# Substitutions in a minibinder against ribonuclease P protein

The target is the ribonuclease P protein component from the Terrabacteria group, or possibly one domain of it: MLVLYIAPNELEGTRVGITVSRRVGNAVVRNRVRRRLREALRARFSHLSPGSDVLVVARPASAQATWAELNAALDTLLQRAGATQGV

The starting binder has 92 residues: NEEGKEDFSLTVQLVGGKVKMSVPASATPRQRRLFRSLKRLMEAMVEDPQSERMVSIHLNIIKHKMEQNNVKSSSFDKVLKKLRAVKMKALQ

A model of the two together, with the target as the first chain:
Amino acid sequence: MLVLYIAPNELEGTRVGITVSRRVGNAVVRNRVRRRLREALRARFSHLSPGSDVLVVARPASAQATWAELNAALDTLLQRAGATQGV
Amino acid sequence: NEEGKEDFSLTVQLVGGKVKMSVPASATPRQRRLFRSLKRLMEAMVEDPQSERMVSIHLNIIKHKMEQNNVKSSSFDKVLKKLRAVKMKALQ
Repeated sequence: MLVLYIAPNELEGTRVGITVSRRVGNAVVRNRVRRRLREALRARFSHLSPGSDVLVVARPASAQATWAELNAALDTLLQRAGATQGV
Repeated sequence: NEEGKEDFSLTVQLVGGKVKMSVPASATPRQRRLFRSLKRLMEAMVEDPQSERMVSIHLNIIKHKMEQNNVKSSSFDKVLKKLRAVKMKALQ
């Protein structure tokens, strides 16, 4: 559904990017997916590691994901990457 | 040193908006997954030119993954420079 990449940056803040694959759908579908991911990442921004670049790539299955599935997938990916500090 | 490992050739080309990557036949499954990730990142940058900031994020992630895996290639640097120039021009 989603792919997550993380890398340290040499900046003072954390940057978050969202890329939606063309295979996800037409421009309307891709913009909807991008907006939903932006909202989900905004809710988690304070938990992201400082000084990191985080990129989320939406794959075709994301067009059909529920809000709950999208958030669960994002949480799983962030946990695996060690991108969040939190219990 | 040079005697370590993970020092292998990687050729990357941008042909007609498509990314081509050459990997050794001896590449391990882990190395092949790395190459697919790098390819996916470069394709995503080509397909979705949103902003200078997004281009910068993509390039930083690609650079980091290459460094973490001891990947070096002059053809890769050449392709990255070309992609940056094309995307910056398109963003104007």

The site lies mainly on the target's strands, which present Tyr5, Ala7, Pro8, Arg15, Gly17, Thr19, Asp53 and Leu55. The target's Arg22 and Arg34 belong to nearby helices. The binder meets this surface with its first two helices and the loop between them.

All structures and outcomes here, including every statement about binding, come from computation rather than measurement. Each mutant is built from and compared with the baseline, the best design so far.

## Gly4Asn

The binder's Gly4 sits in a loop, with no steady target contact. The mutant scores level with the baseline and is not kept. Asn4 also stays clear of the target, probably leaving its amide little to contribute.

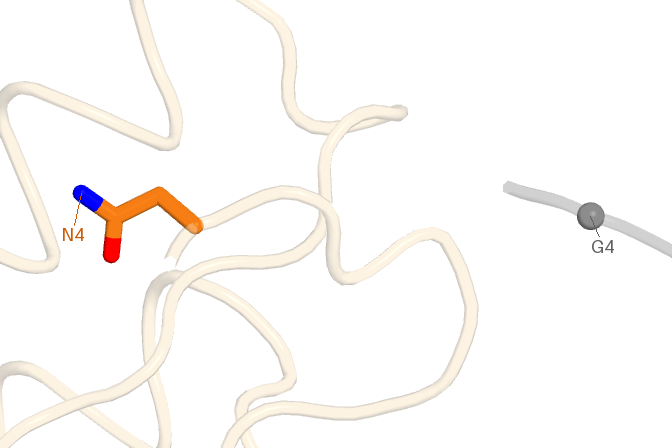
Gly4Asn, with no target residue near enough to draw; close-ups show the old side chain in gray, the new in orange and target residues in blue. Dashes in these pictures mark polar contacts in a single prediction; the text follows the consensus of the predictions, so the two can differ.

## Glu47Arg

Glu47, in the binder's first helix, rests against the target's Arg22. Reversing its charge leaves the score about the same, so Glu47 stays. Arg47 puts a positive charge near the target's Arg22, which would normally be unfavorable but carries no evident cost here.

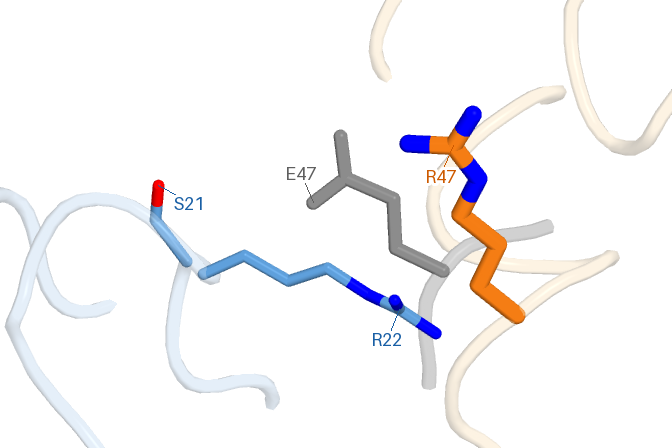
Glu47Arg beside the target's Ser21 and Arg22.

## Leu41Asp and Ile57Thr

The binder's Leu41, in the first helix, packs against the target's Tyr5. Ile57, in the second, lies against the target's Arg15 and Asp53. This mutant scores far below the baseline and is dropped. No reliable bound arrangement emerges, so its contacts cannot be read. Both substitutions make hydrophobic packing positions more polar, and either could be responsible.

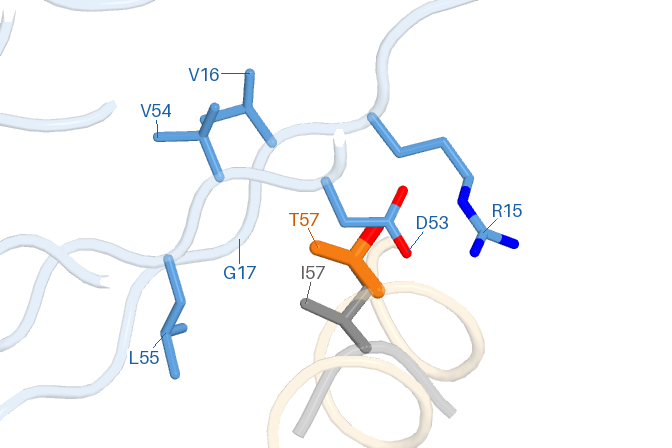
Ile57Thr with the target's Arg15, Asp53, Leu55 and neighbors.

## Leu41Asn

Here only the binder's Leu41, the partner of the target's Tyr5, changes. The score falls below the baseline, and leucine is retained. Asn41 just grazes the target's Tyr5 and Leu55, suggesting that a polar amide is a poor match for these largely nonpolar side chains.

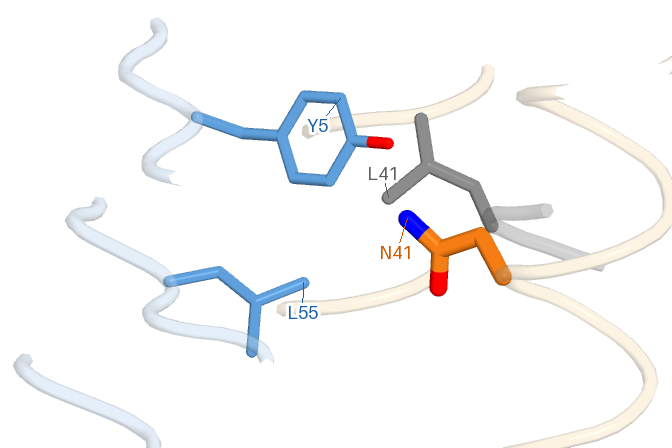
Leu41Asn near the target's Tyr5 and Leu55.

## Arg40Tyr and Asn60Tyr

The binder's Arg40, in the first helix, hydrogen-bonds to the target's Tyr5, though it lies near the like-charged Arg59. Asn60, in the second helix, hydrogen-bonds to the target's Asp53 and Pro8 backbone. The pair scores far below the baseline and is discarded.

Tyr40 hardly reaches the target's Tyr5. Tyr60 keeps the backbone bond and lies along target residues Ala7 to Asn9, but loses Asp53. The binder's Ser56 also stops bonding to the target's Arg15. The added packing may not repay the lost hydrogen bonds, though neither substitution can be singled out.

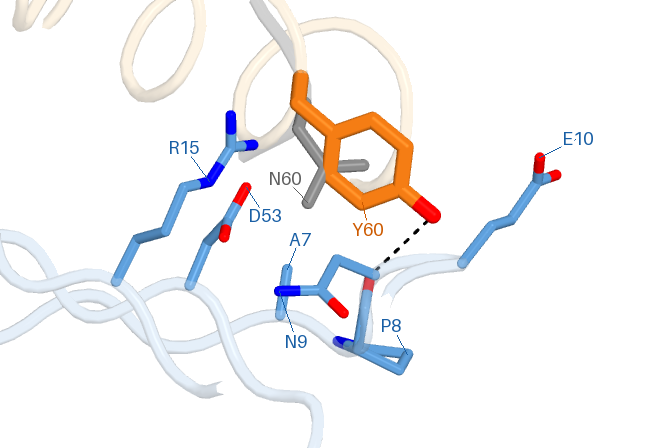
Asn60Tyr with target residues Ala7 to Glu10, Arg15 and Asp53.

## His58Phe and Lys87Met

In the binder's second helix, His58 hydrogen-bonds to the target's Thr19 and packs against Leu55. Lys87, in the third helix, has no steady target contact. Scoring far above the baseline, this mutant replaces it, and both substitutions carry forward.

Neither new side chain touches the target consistently. Instead, the binder's Leu41 and Met45 settle against the target's Leu55 as Ile61 leaves it, and the binder's Asp48 gains a hydrogen bond to the target's Val20 backbone. The interface may be seated better overall, but the credit cannot be divided.

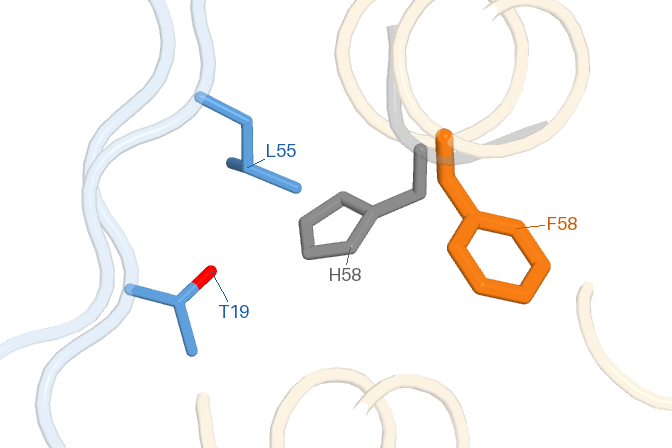
His58Phe near the target's Thr19 and Leu55.

## Leu41Gln

The binder's Leu41 now touches both Tyr5 and Leu55 of the target. With glutamine, the design scores far below the baseline and is set aside. Gln41 packs against and hydrogen-bonds to Tyr5, but neither it nor the binder's Met45 holds Leu55. As with asparagine, nonpolar packing seems to suit this position better, even when a hydrogen bond is available.

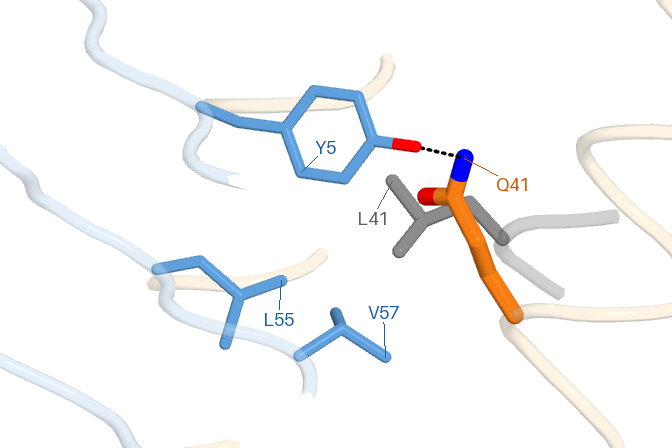
Leu41Gln with the target's Tyr5, Leu55 and Val57.

## Gln13Glu

Gln13 lies on the binder's first strand and makes no lasting contact with the target. The score is essentially unchanged, and the baseline stands. Glu13 makes none either, so its charge is probably too remote to matter.

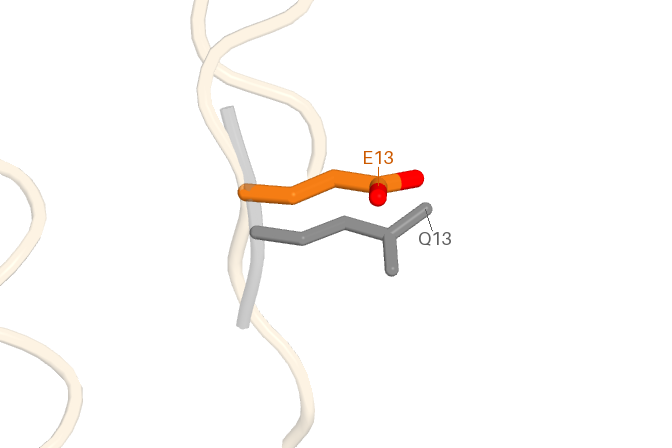
Gln13Glu, with no target residue close enough to show.

## Arg53Met

Arg53, in the binder's second helix, only brushes the target's Arg15 and Val16. The mutant scores below the baseline and is not adopted. Met53 packs against Arg15, but the binder's Ile61 trades the target's Ile6, Ala7 and Asp53 for Leu55. A local gain may therefore disturb packing farther along the helix.

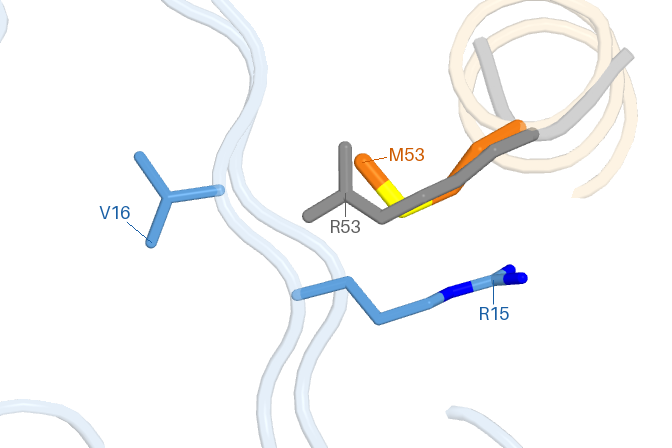
Arg53Met beside the target's Arg15 and Val16.

## Met45Ala

Met45, in the binder's first helix, packs against the target's Thr19 and Leu55. Alanine scores above the baseline and is carried forward. Ala45 has no steady target contact, but the binder's Phe58 now lies against Thr19 and Leu55. The binder's Ala44 also reaches the target's Val57, while Leu41 lets go of Leu55. Methionine may have been competing with Phe58 for the same patch.

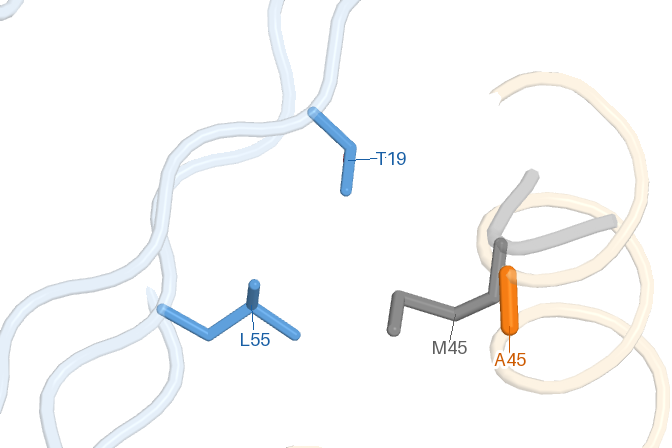
Met45Ala with the target's Thr19 and Leu55.

## Ala44Phe and Ile57Phe

The binder's Ala44 touches the target's Val57, and its Ile57 lies against the target's Arg15 and Asp53. Together, the substitutions score far below the baseline, and neither is kept.

Phe44 still meets Val57, while Phe57 spreads across target residues Arg15 to Gly17 and Asp53 to Leu55. However, the binder's Asp48 loses its bond to the target's Val20 backbone and its salt bridge to Arg34, and Ser56 loses its bond to Arg15. New polar contacts form elsewhere, but one or both rings may wedge the binder out of position.

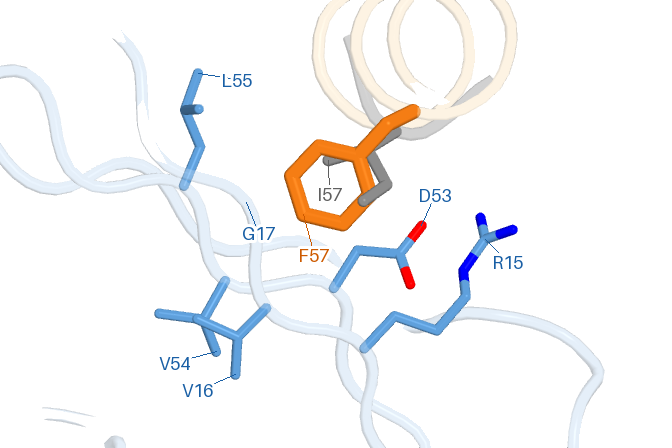
Ile57Phe with target residues Arg15 to Gly17 and Asp53 to Leu55.

## Arg53Gln

The binder's Arg53 still skims the target's Arg15 and Val16. This mutant scores on a par with the baseline, which remains in place. Gln53 only lightly touches Arg15. Taken with the methionine result, this suggests that the position suits a polar side chain but needs no charge.

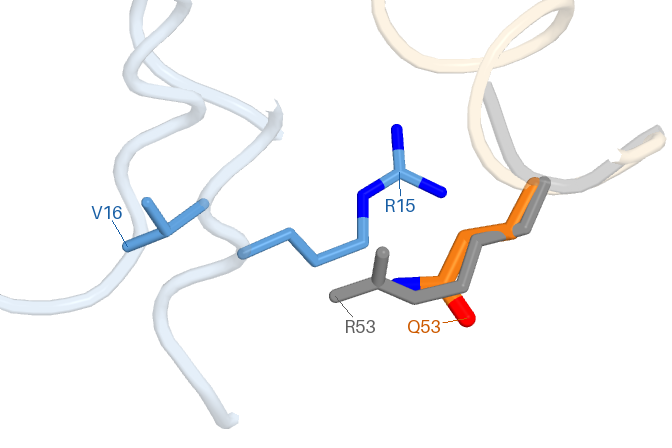
Arg53Gln next to the target's Arg15 and Val16.

## Val46Gln

Val46, in the binder's first helix, makes glancing contact with the target's Arg22. Glutamine scores below the baseline, so valine stays. Gln46 has no steady target contact. The binder's Gln50 loses its hydrogen bond to the target's Ile18 backbone, and Phe58 leaves the target's Thr19, hinting that valine helps position nearby binder residues.

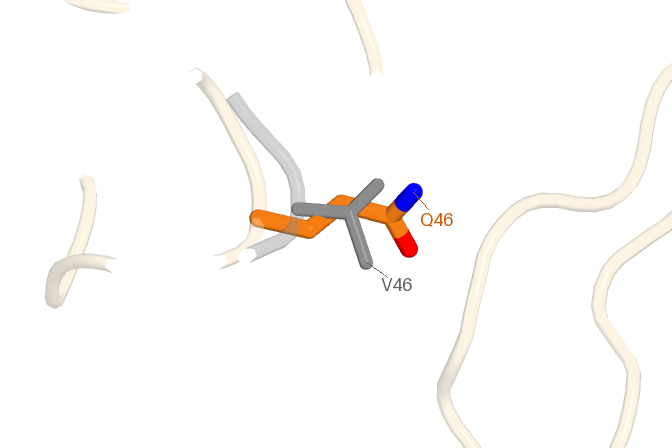
Val46Gln, with no target residue within drawing range.

## Ala45Phe and Lys65Leu

The binder's Ala45 has no steady target contact, while Lys65, in the second helix, leans on the target's Tyr5. The mutant scores about even with the baseline and is not retained. Leu65 preserves the Tyr5 contact, much as lysine's hydrocarbon stem would. Phe45 does not engage the target, so alanine's earlier benefit may owe more to vacating the Thr19 and Leu55 patch than to smallness itself.

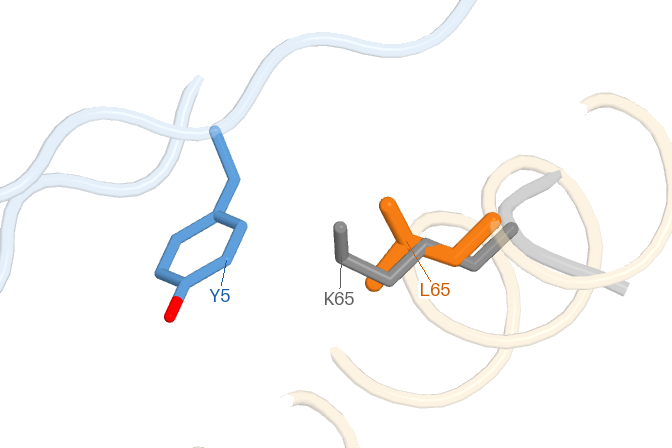
Lys65Leu against the target's Tyr5.

## Gln13Glu and Phe58His

The binder's Gln13 is away from the interface, and Phe58 covers the target's Thr19 and Leu55. The score barely moves, leaving the baseline as it is. Glu13 remains out of contact, while His58 again hydrogen-bonds to Thr19 and packs against Leu55. Either ring appears workable in this background, which cautions against crediting phenylalanine alone for the earlier large gain.

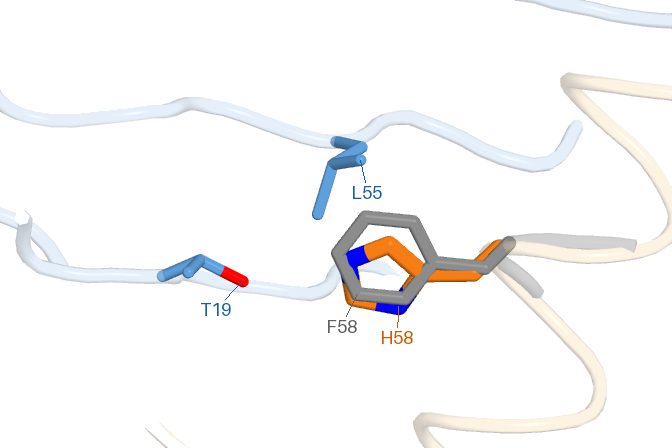
Phe58His with the target's Thr19 and Leu55.

## Glu47Lys

The binder's Glu47 now both packs against the target's Arg22 and forms a backbone hydrogen bond with it. Lysine scores far below the baseline and is rejected. Lys47 scarcely touches Arg22. The binder's Ala44 also loses the target's Val57, and Asp48 loses the Val20 backbone. Since arginine was tolerated in the starting design, charge alone is an incomplete explanation; the cost may lie in contacts that the start lacked.

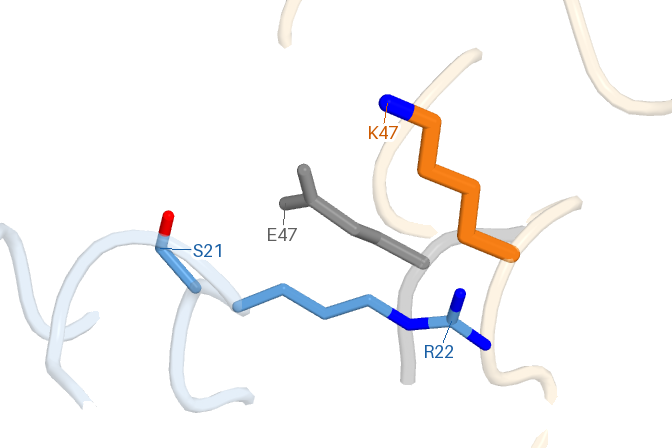
Glu47Lys near the target's Ser21 and Arg22.

## Ile57Asp and His64Trp

In the binder's second helix, Ile57 contacts the target's Arg15 and Asp53, and His64 rests on Ala7 and Pro8. The result scores far below the baseline, and both substitutions are dropped.

Trp64 keeps histidine's contacts. Asp57 forms a salt bridge with the target's Arg15 but also sits close to the negative Asp53. The binder's Glu47 and Gln50 lose their backbone hydrogen bonds. Repulsion could contribute, though tryptophan's bulk cannot be ruled out.

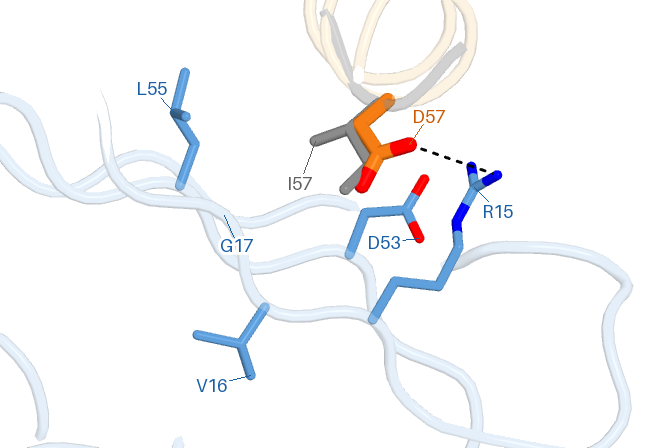
Ile57Asp with the target's Arg15, Asp53 and neighboring residues.

## Met54Asn

Met54, in the binder's second helix, lies over the target's Gly17. Asparagine scores much the same as the baseline and is not kept. Asn54 hydrogen-bonds to the target's Ile18 backbone, while the binder's Gln50 gives up its own bond there. One partner seems simply to replace another.

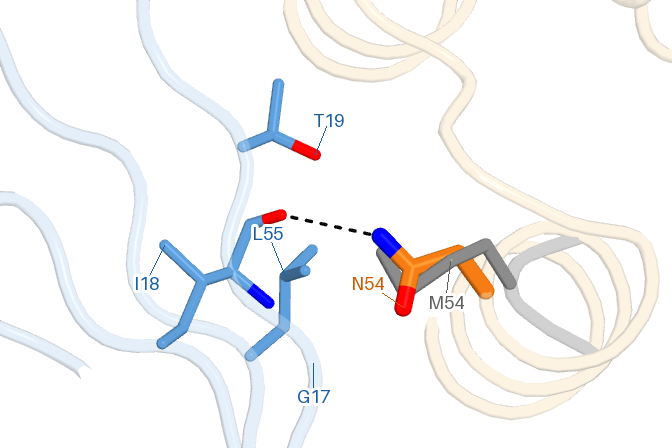
Met54Asn with the target's Gly17, Ile18, Thr19 and Leu55.

## The final design

The best design carries Met45Ala, His58Phe and Lys87Met. It scores far above the start, and its interface is predicted with confidence.

Final sequence: NEEGKEDFSLTVQLVGGKVKMSVPASATPRQRRLFRSLKRLMEAAVEDPQSERMVSIFLNIIKHKMEQNNVKSSSFDKVLKKLRAVMMKALQ

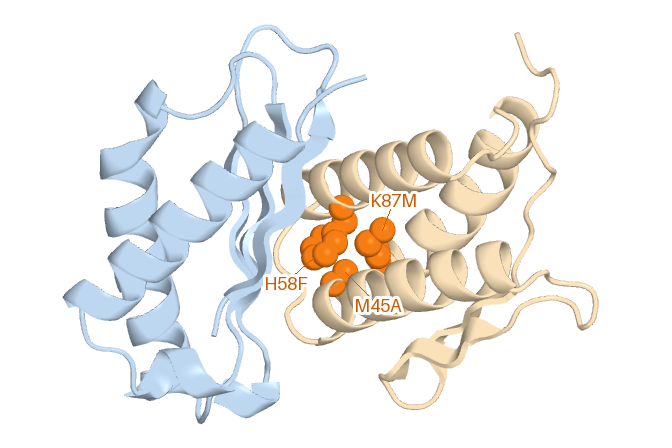
The final complex, with the target in pale blue, the binder in pale orange and the changed side chains as orange spheres.

## What this target wants from a binder

The predictions favor nonpolar packing across the target's strands. The clearest case is the binder's Leu41 against the target's Tyr5, where polar replacements score lower. The binder's Ala44, Ile57 and Ile61 extend this surface, although position 57 was only changed in pairs and position 61 never. Either phenylalanine or histidine at binder position 58 can cover the target's Thr19 and Leu55, and position 45 is better with alanine than methionine.

Polar contacts complete the modelled interface. The binder's Glu47 meets the target's Arg22, Asp48 pairs with Arg34 and the Val20 backbone, Gln50 bonds to the Ile18 backbone, Ser56 to Arg15, and Asn60 to Asp53 and the Pro8 backbone.

The predictions argue against glutamine at binder position 46, lysine at 47, methionine at 53, and paired aromatic substitutions at 40 and 60 or at 44 and 57. They favor keeping the existing network intact over adding a contact that displaces it.